# Designing an antibody against a Sel1 repeat protein

The target is a Sel1 repeat family protein from Nitrospinota, or possibly one domain of it.

Target sequence: MVILMTIIIFAPAALAEQTQEERLEALCTEGNSTACFKMGERYRVVERDNKTALKFYEKACDAGYMTGCTNGGILLAMKGTPYSKDFKQARKMFDKSCEAGEDPACYNLGTLNYKEGRQKKAIKYYKKACDMGNQGGCAKEKRLKR

The binding site spans several helices and their connecting loops, including aromatic Phe37 and Tyr65 and acidic Glu102, Asp103 and Asp131. The binder is an antibody Fv, numbered sequentially along each chain.

Starting design: VH: QVQLQESGPGLVKPSETLSLTCTVSGFLHGFAKIHWVRQAPGKGLEWLGVIRYDGSTRYNTPFTSRLTISVDTSKNQFSLKLSSVTAADTAVYYCAREESNALDHWGQGTLVTVSS VL: EIVLTQSPDFQSVTPKEKVTITCRASQSVKKLFHWYQQKPDQSPKLLIKHTSTLVSGIPSRFSGSGSGTDFTLTINSLEAEDAATYYCQQSLRGLWTFGQGTKLEIK

Predicted starting complex, target first:
């Protein structure tokens, strides 16, 4: 009896730290897109666990956090190869964030289309990135139009 | 929660270099872009330039010879230097974060007066 | 350089009225066009991005429209708190410009 009460009394700080992470994950489960993205960043940066990070970026993306779409797409593109299922999913995620105005996503769509032999689409997406101020997109568009 | 805070001297002598720092706190993803915008007293907003977290920059055309924007990634600090200042450079200077081609978070601004 | 010209420069308005501010670009900026509000002694605040996308937390009485060279900010039922200066901004190809501003005052 006394041991159980003593354990509860002497662990409040550890419970507070665990509660903060559990709150963030619970908010993500409830559909909070920012919370999902922060969980993705925690696993990518702190835990160095890209597999778990990708799961949270996908949740963030589905809940409308567009940088989650871009970061998830990057992880899929790094993992995959041309014509793979991972490249296909990466293009879907980049398409969402590119349409929302994230120029890195438009640039990466250009690159994935180029690697898969779709040069006209690659030029289109590099131009879209360029329009958004991505100078790498401007350079790639110019190079590929030659 | 991104927060931006400008700092630097409020008074700069003509012909000297104006130097400002923008300290960014909170979460900043790897594609963040920081812009500098100024506003002369009673006037409109003027875009100065942008830096990405990777250090690449773009400057408004009238400032290309006088403006330098840089970053210290270890401190999440962004710097603005404007050389050869005149009274025309007296303004409130803002740093701001770009999200999807628009400035969604702004610092409070800092007034810089160019005077003898 | 892409010049943005706002109209009007100044307008005195009555609460509950509909207010329209226009901005014309000297060349097409497609939909890369944004609106900001700045109240006295405050930093600018983003209202609308990409022509018509209302930023989270901005009241639904604000709306934007247009494309290419002609853009409009509309406040459907003006509130007293909307007294401010409004700026348009274009972001085409990473060389940004702002309009000169439109000051709204409450009668």
């Amino acid at each position: 009896m006394v041991i159980l009460m003593t354990i509860i009394i002497f662990a409040p700080a550890a419970l507070a730290e665990q509660t903060q992470e559990e709150r963030l994950e619970a908010l993500c489960t409830e559909g909070n897109s920012t919370a999902c993205f922060k969980m993705g960043e925690r696993y990518r940066v702190v835990e160095r666990d890209n597999k778990t990070a990708l799961k949270f970026y996908e949740k963030a993306c589905d809940a409308g956090y567009m940088t989650g779409c871009t970061n998830g797409g990057i992880l899929l593109a790094m993992k995959g190869t041309p014509y793979s299922k991972d490249f296909k999913q990466a293009r879907k995620m980049f398409d969402k964030s590119c349409e929302a105005g994230e120029d890195p996503a438009c640039y990466n769509l250009g690159t994935l289309n180029y690697k898969e032999g779709r040069q006209k689409k690659a030029i289109k997406y590099y131009k879209k990135a360029c329009d958004m101020g991505n100078q790498g997109g401007c350079a790639k568009e110019k190079r590929l139009k030659r | 929660q991104v927060q931006l805070q400008e700092s630097g001297p409020g008074l700069v002598k003509p012909s000297e270099t104006l130097s400002l720092t923008c300290t960014v706190s909170g979460f900043l993803h790897g594609f963040a872009k920081i812009h500098w915008v100024r506003q002369a007293p009673g006037k409109g907003l003027e875009w100065l330039g942008v830096i990405r977290y990777d250090g690449s920059t773009r400057y408004n055309t009238p400032f290309t010879s006088r403006l330098t924007i840089s970053v210290d990634t270890s401190k999440n600090q962004f710097s603005l230097k404007l050389s050869s200042v005149t009274a025309a450079d007296t303004a409130v200077y803002y740093c701001a974060r770009e999200e999807s081609n628009a400035l969604d978070h702004w610092g409070q601004g800092t007034l810089v007066t160019v005077s003898s | 350089e892409i010049v943005l010209t706002q109209s009007p420069d100044f307008q005195s308005v009555t609460p509950k009225e509909k207010v329209t501010i226009t901005c014309r670009a000297s060349q097409s900026v497609k939909k890369l066009f944004h609106w900001y509000q700045q109240k006295p002694d405050q930093s600018p605040k983003l209202l609308i991005k990409h022509t018509s996308t209302l930023v989270s937390g901005i009241p639904s009485r604000f709306s934007g429209s247009g494309s290419g060279t002609d853009f409009t900010l509309t406040i459907n039922s003006l509130e007293a708190e909307d007294a401010a200066t409004y700026y348009c901004q274009q972001s085409l190809r990473g060389l940004w410009t702002f309009g000169q501003g439109t000051k709204l005052e409450i009668k």

All structures and outcomes here are computed, and only experiments could confirm them. Each trial modifies the current lead, the best design so far. Antibody residues are marked heavy-chain or light-chain; all others are the target's.

## Trial 1

Q: What follows from changing heavy-chain phenylalanine 27 to tyrosine, light-chain lysine 30 to arginine and light-chain histidine 50 to leucine?

A: The ranking is essentially unchanged, so the starting design stays. Either aromatic ring rests against Phe37. Arginine, like lysine, pairs with Asp131 while sitting near the positive Lys127, and light-chain position 50 remains peripheral.

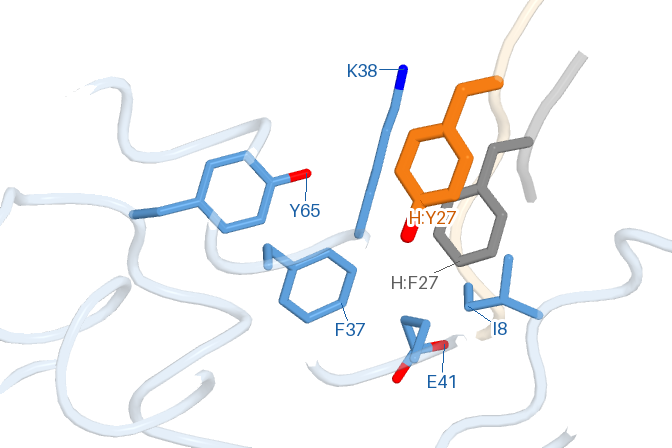
Heavy-chain phenylalanine 27 to tyrosine near Phe37, Lys38 and Glu41, with the old side chain gray, the new orange and target residues blue. Dashes in these pictures mark polar contacts in a single prediction; the text counts only contacts that most of the models share.

## Trial 2

Q: How does the design fare with heavy-chain histidine 29 to aspartate, heavy-chain phenylalanine 31 to lysine and light-chain lysine 30 to tyrosine?

A: It ranks far lower and is dropped. No reliable binding arrangement emerges. Losing the light-chain lysine's salt bridge to Asp131, or putting a charge beside nonpolar Ile74 and Pro104, could contribute.

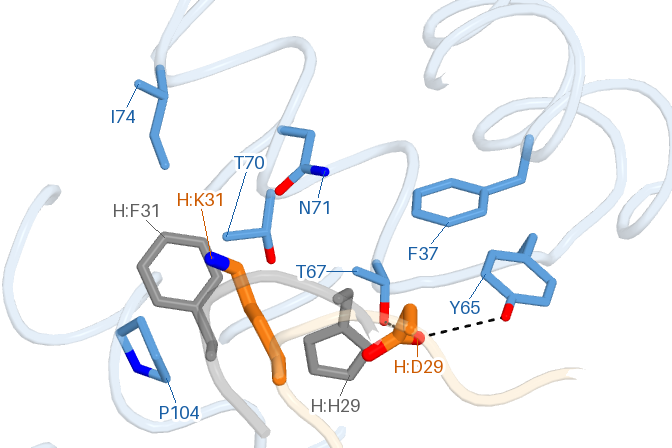
Heavy-chain phenylalanine 31 to lysine and histidine 29 to aspartate, with Phe37, Thr67 and Ile74.

## Trial 3

Q: What about heavy-chain arginine 58 to asparagine, heavy-chain serine 100 to aspartate and light-chain leucine 92 to isoleucine?

A: The set is expected to reduce affinity greatly and is discarded. The original residues meet Gln135, Gly101 and Asp131, respectively; the new contacts are uncertain. Aspartate may be repelled by Glu102, though its effect is not isolated.

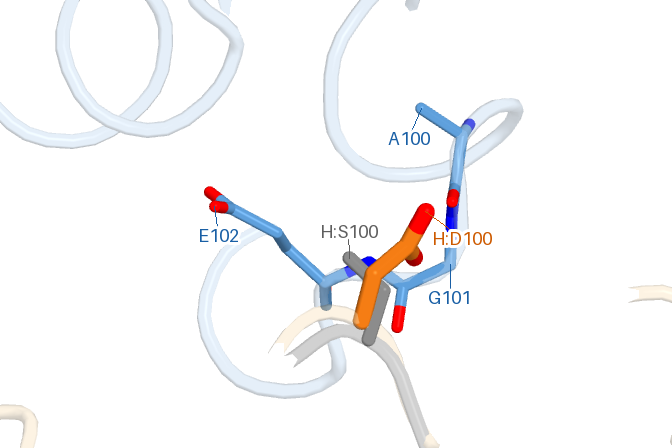
Heavy-chain serine 100 to aspartate, overlaid on the earlier pose beside Gly101 and Glu102.

## Trial 4

Q: What does heavy-chain asparagine 101 to aspartate do in CDR-H3?

A: It ranks far lower, so asparagine stays. The amide donates a hydrogen bond to the Met132 backbone, whereas the variant cannot be placed reliably. Aspartate has a similar shape but is charged and lacks that donor, which may explain the loss.

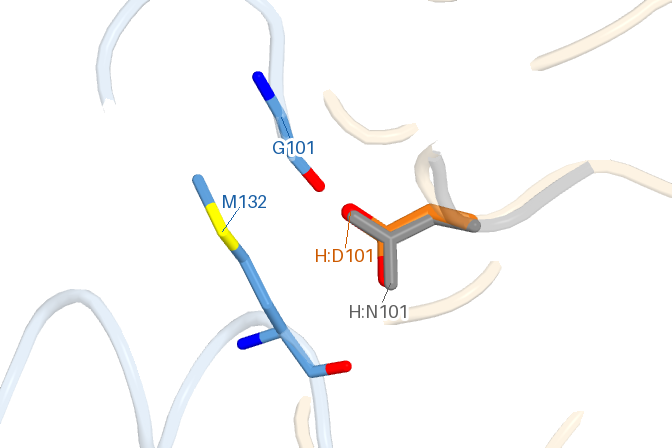
Heavy-chain asparagine 101 to aspartate, overlaid on the earlier pose near Gly101 and Met132.

## Trial 5

Q: How does heavy-chain phenylalanine 31 to asparagine, in CDR-H1, compare?

A: It is expected to enhance affinity and becomes the current lead. The ring lies against Thr70, Ile74 and Pro104, while asparagine meets Thr67. Light-chain Arg93 also loses its salt bridge to Asp131. A smaller polar residue may fit better here, but the contacts alone do not explain the gain.

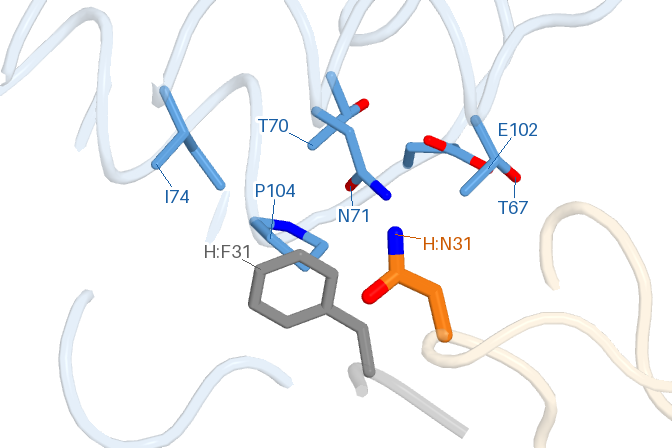
Heavy-chain phenylalanine 31 to asparagine among Thr67, Thr70, Ile74 and Pro104.

## Trial 6

Q: What comes of the heavy-chain substitutions phenylalanine 27 to tyrosine, histidine 29 to aspartate and serine 100 to leucine?

A: The design ranks higher, and all three carry forward. Tyrosine preserves contact with Phe37 and Lys38. Aspartate, a good acceptor for hydroxyl groups, adds hydrogen bonds to Tyr65 and Thr67. Leucine trades serine's hydrogen bond to the Ala100 backbone for broader packing across Met66, Ala100, Gly101 and Glu102. Meanwhile, heavy-chain Asn101 shifts its hydrogen bond from the backbone of Met132 to that of Gly101. No single substitution can take the credit.

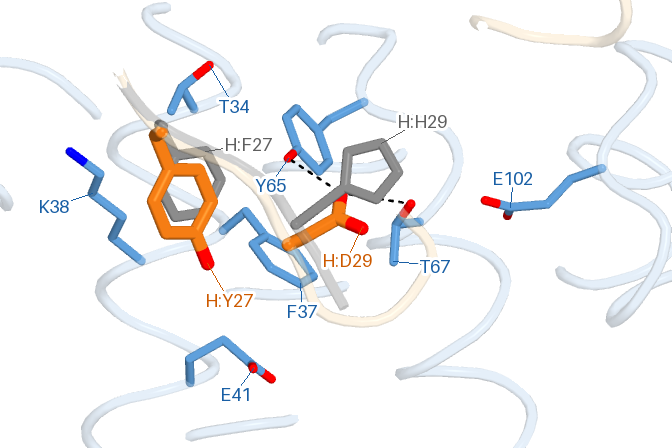
Heavy-chain phenylalanine 27 to tyrosine and histidine 29 to aspartate, with Phe37, Lys38, Tyr65 and Thr67.

## Trial 7

Q: What is the effect of heavy-chain glycine 30 to proline in CDR-H1?

A: Predicted affinity falls sharply, and glycine is kept. Glycine has no lasting target contact and proline only grazes Glu41, but neighbouring heavy-chain Asp29 loses its hold on Thr67. Proline's restricted backbone probably reshapes the loop.

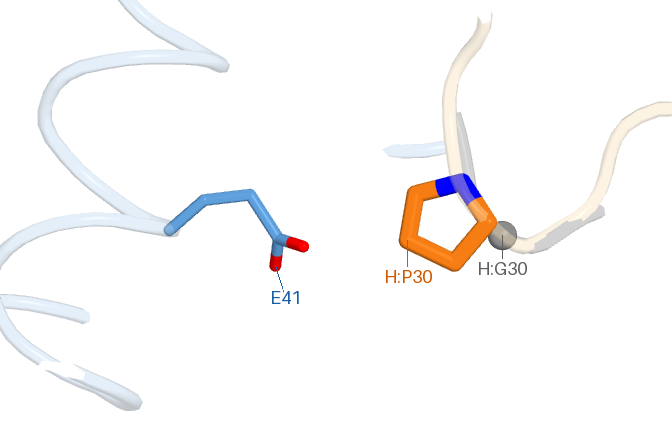
Heavy-chain glycine 30 to proline near Glu41.

## Trial 8

Q: How do heavy-chain asparagine 31 to histidine, heavy-chain arginine 52 to histidine and light-chain histidine 50 to leucine fare together?

A: They rank far lower and are set aside. Heavy-chain position 31 switches its hydrogen bond from Glu102, its partner in the current lead, to Asn71. In CDR-H2, the shorter, mostly neutral histidine loses arginine's salt bridge to Asp103, a plausible cost. The leucine merely brushes Ala100.

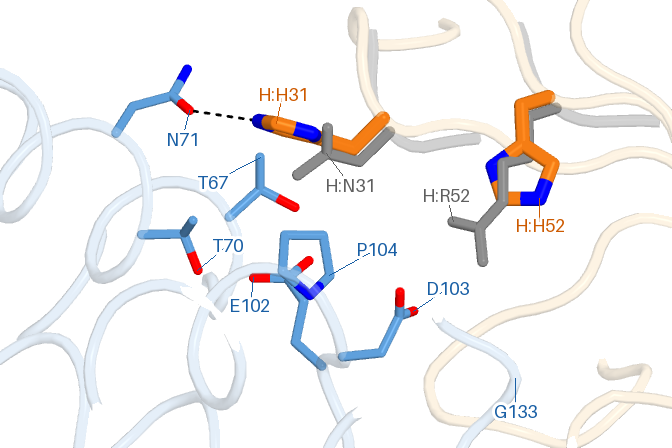
Heavy-chain asparagine 31 to histidine and arginine 52 to histidine, with Asn71, Glu102 and Asp103.

## Trial 9

Q: What happens with heavy-chain asparagine 101 to leucine?

A: It is expected to reduce affinity substantially and is not kept. Leucine settles against Met132, but its side chain cannot reproduce the hydrogen bond to the Gly101 backbone. Nonpolar contact seems a poor replacement for that bond.

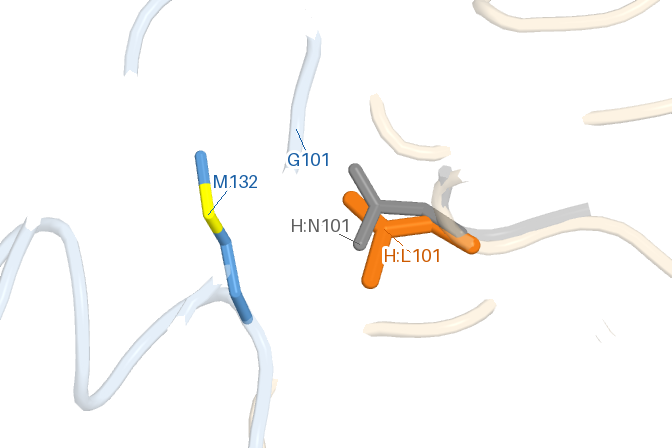
Heavy-chain asparagine 101 to leucine, with Gly101 and Met132.

## Trial 10

Q: Where do the heavy-chain substitutions tyrosine 27 to phenylalanine, arginine 52 to leucine and aspartate 104 to glycine rank?

A: Far below the current lead, which stands. The modelled complex is unreliable. Leucine cannot form the Asp103 salt bridge, and glycine might loosen CDR-H3, although the aspartate it replaces has no stable target contact. These effects cannot be separated.

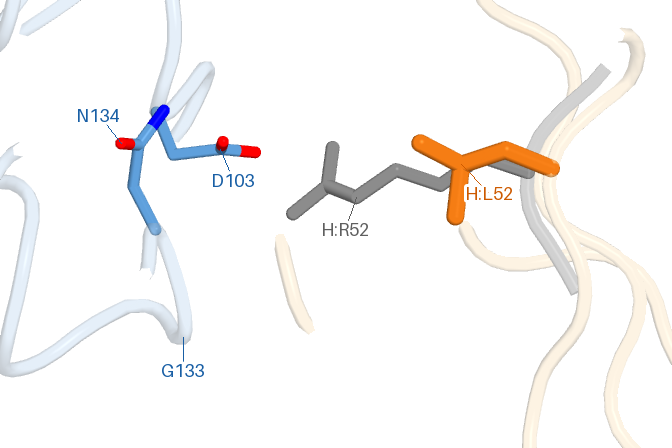
Heavy-chain arginine 52 to leucine, overlaid on the earlier pose near Asp103.

## Trial 11

Q: What results from heavy-chain asparagine 31 to alanine, heavy-chain leucine 100 to isoleucine and light-chain histidine 50 to leucine?

A: Expected affinity drops steeply, so none is adopted. Without a dependable structure, explanations are tentative: alanine gives up the hydrogen bond to Glu102, and isoleucine, branching closer to the backbone, may fit the Met66 patch poorly.

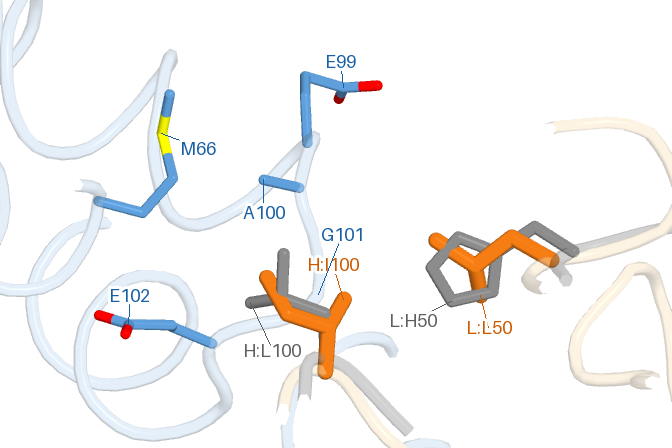
Heavy-chain leucine 100 to isoleucine and light-chain histidine 50 to leucine, with Met66, Ala100 and Gly101.

## Trial 12

Q: How does light-chain glycine 94 to threonine, in CDR-L3, turn out?

A: The variant ranks far lower, and glycine remains. Glycine skims Asp131, Met132 and Gly133, while threonine yields no trustworthy placement. A side chain may crowd this close approach or alter the loop's turn.

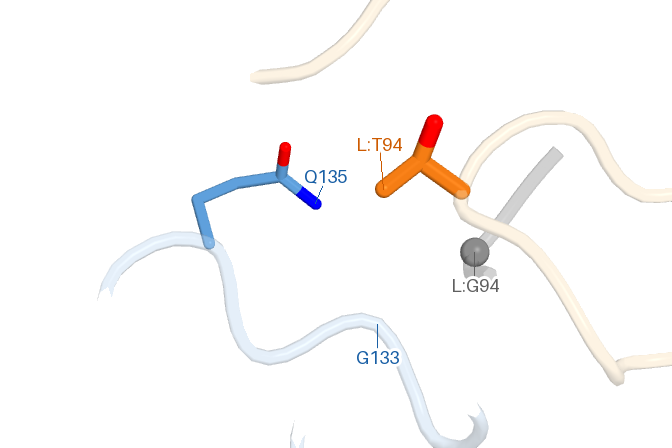
Light-chain glycine 94 to threonine, overlaid on the earlier pose near Gly133 and Gln135.

## Trial 13

Q: What about light-chain leucine 92 to tyrosine in the same loop?

A: Predicted affinity is about the same, and leucine is retained. Both side chains lie against Asp131, suggesting room for either. Light-chain Arg93 regains its salt bridge to Asp131 without evident benefit.

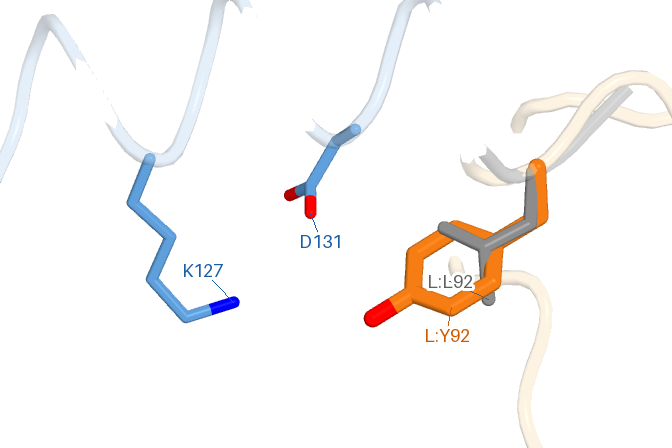
Light-chain leucine 92 to tyrosine beside Lys127 and Asp131.

## Trial 14

Q: What does heavy-chain tyrosine 27 to arginine do?

A: This substitution is expected to reduce affinity markedly and is dropped. Tyrosine rests on Phe37 and Lys38, but arginine finds no stable partner. The patch probably prefers a ring, and Lys38 may repel another positive charge.

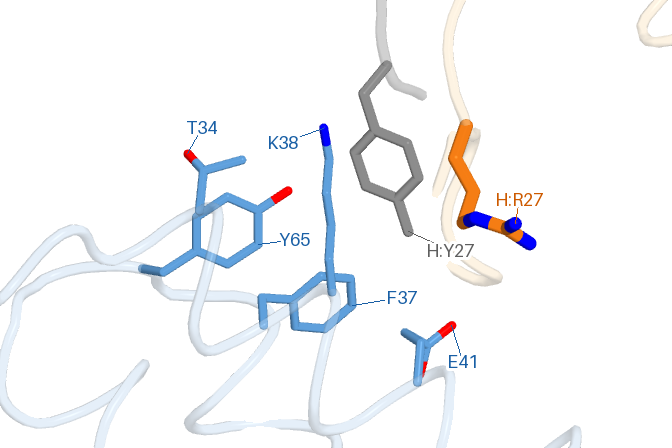
Heavy-chain tyrosine 27 to arginine near Phe37, Lys38 and Glu41.

## Trial 15

Q: What follows from the heavy-chain reversions aspartate 29 to histidine, asparagine 31 to phenylalanine and leucine 100 to serine?

A: The design ranks lower, leaving the current lead in place. Hydrogen bonds to Tyr65, Thr67, Gly101 and Glu102 disappear, as does the Met66 contact, and heavy-chain Glu99 nears the similarly charged Glu102. Restored packing around Ile74 and hydrogen bonds to Glu41, Ala100 and Gln135 apparently do not compensate.

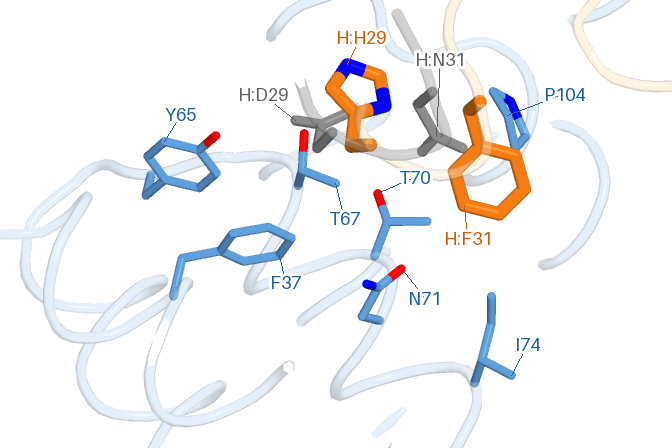
Heavy-chain asparagine 31 to phenylalanine and aspartate 29 to histidine, with Tyr65, Thr67 and Ile74.

## Trial 16

Q: How do heavy-chain leucine 100 to tyrosine, heavy-chain asparagine 101 to isoleucine and light-chain leucine 32 to lysine compare?

A: Together they rank far lower and are discarded. No convincing complex is predicted. Lysine could in principle pair with Asp131, but tyrosine may crowd the Met66 patch, and isoleucine lacks the donor that reaches the Gly101 backbone.

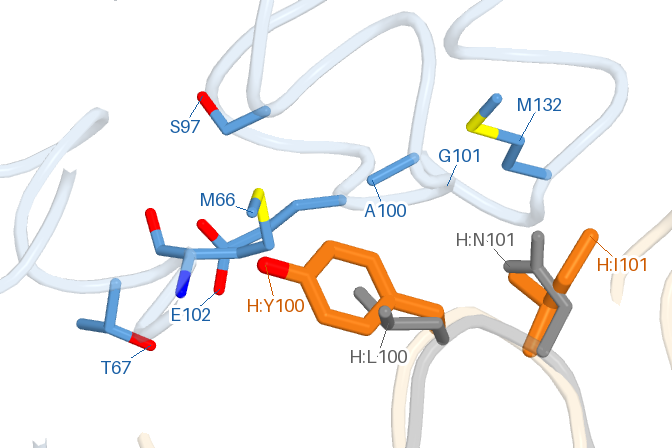
Heavy-chain leucine 100 to tyrosine and asparagine 101 to isoleucine, overlaid on the earlier pose near Met66, Gly101 and Met132.

## What the target wants

The best design comes from trial 6 and carries heavy-chain Tyr27, Asp29, Asn31 and Leu100. It ranks far higher than the start, with a confidently predicted interface.

Final design: VH: QVQLQESGPGLVKPSETLSLTCTVSGYLDGNAKIHWVRQAPGKGLEWLGVIRYDGSTRYNTPFTSRLTISVDTSKNQFSLKLSSVTAADTAVYYCAREELNALDHWGQGTLVTVSS VL: EIVLTQSPDFQSVTPKEKVTITCRASQSVKKLFHWYQQKPDQSPKLLIKHTSTLVSGIPSRFSGSGSGTDFTLTINSLEAEDAATYYCQQSLRGLWTFGQGTKLEIK

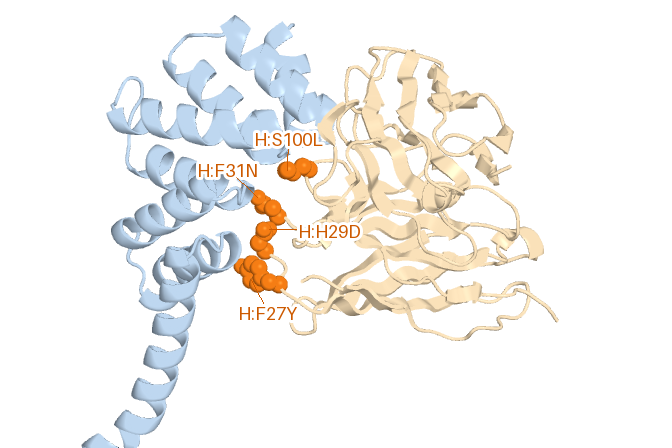
The final complex, with the target pale blue, the antibody pale orange and side chains that differ from the start as orange spheres.

In heavy-chain CDR-H1, the predictions favor an aromatic ring at position 27 against Phe37 and Lys38, and compact hydrogen-bonding residues at 29 and 31 facing Tyr65, Thr67 and Glu102. In heavy-chain CDR-H3, they favor leucine at 100 against Met66 and asparagine at 101 reaching the target's backbone. Support for heavy-chain Asp29 and Leu100 comes only from combined substitutions.

Positive side chains meet the target's acids: heavy-chain Lys33 and Arg52 pair with Asp103, and light-chain Lys30 with Asp131. Light-chain Leu32, Leu92 and the backbone of light-chain Arg93 also surround Asp131, with tyrosine tolerated at light-chain position 92.

The predictions disfavor arginine at heavy-chain position 27, aspartate or leucine at heavy-chain position 101 and, less certainly, losing heavy-chain Arg52. They also favor keeping heavy-chain Gly30 and light-chain Gly94, where the replacements tried are costly even though the glycines hardly contact the target.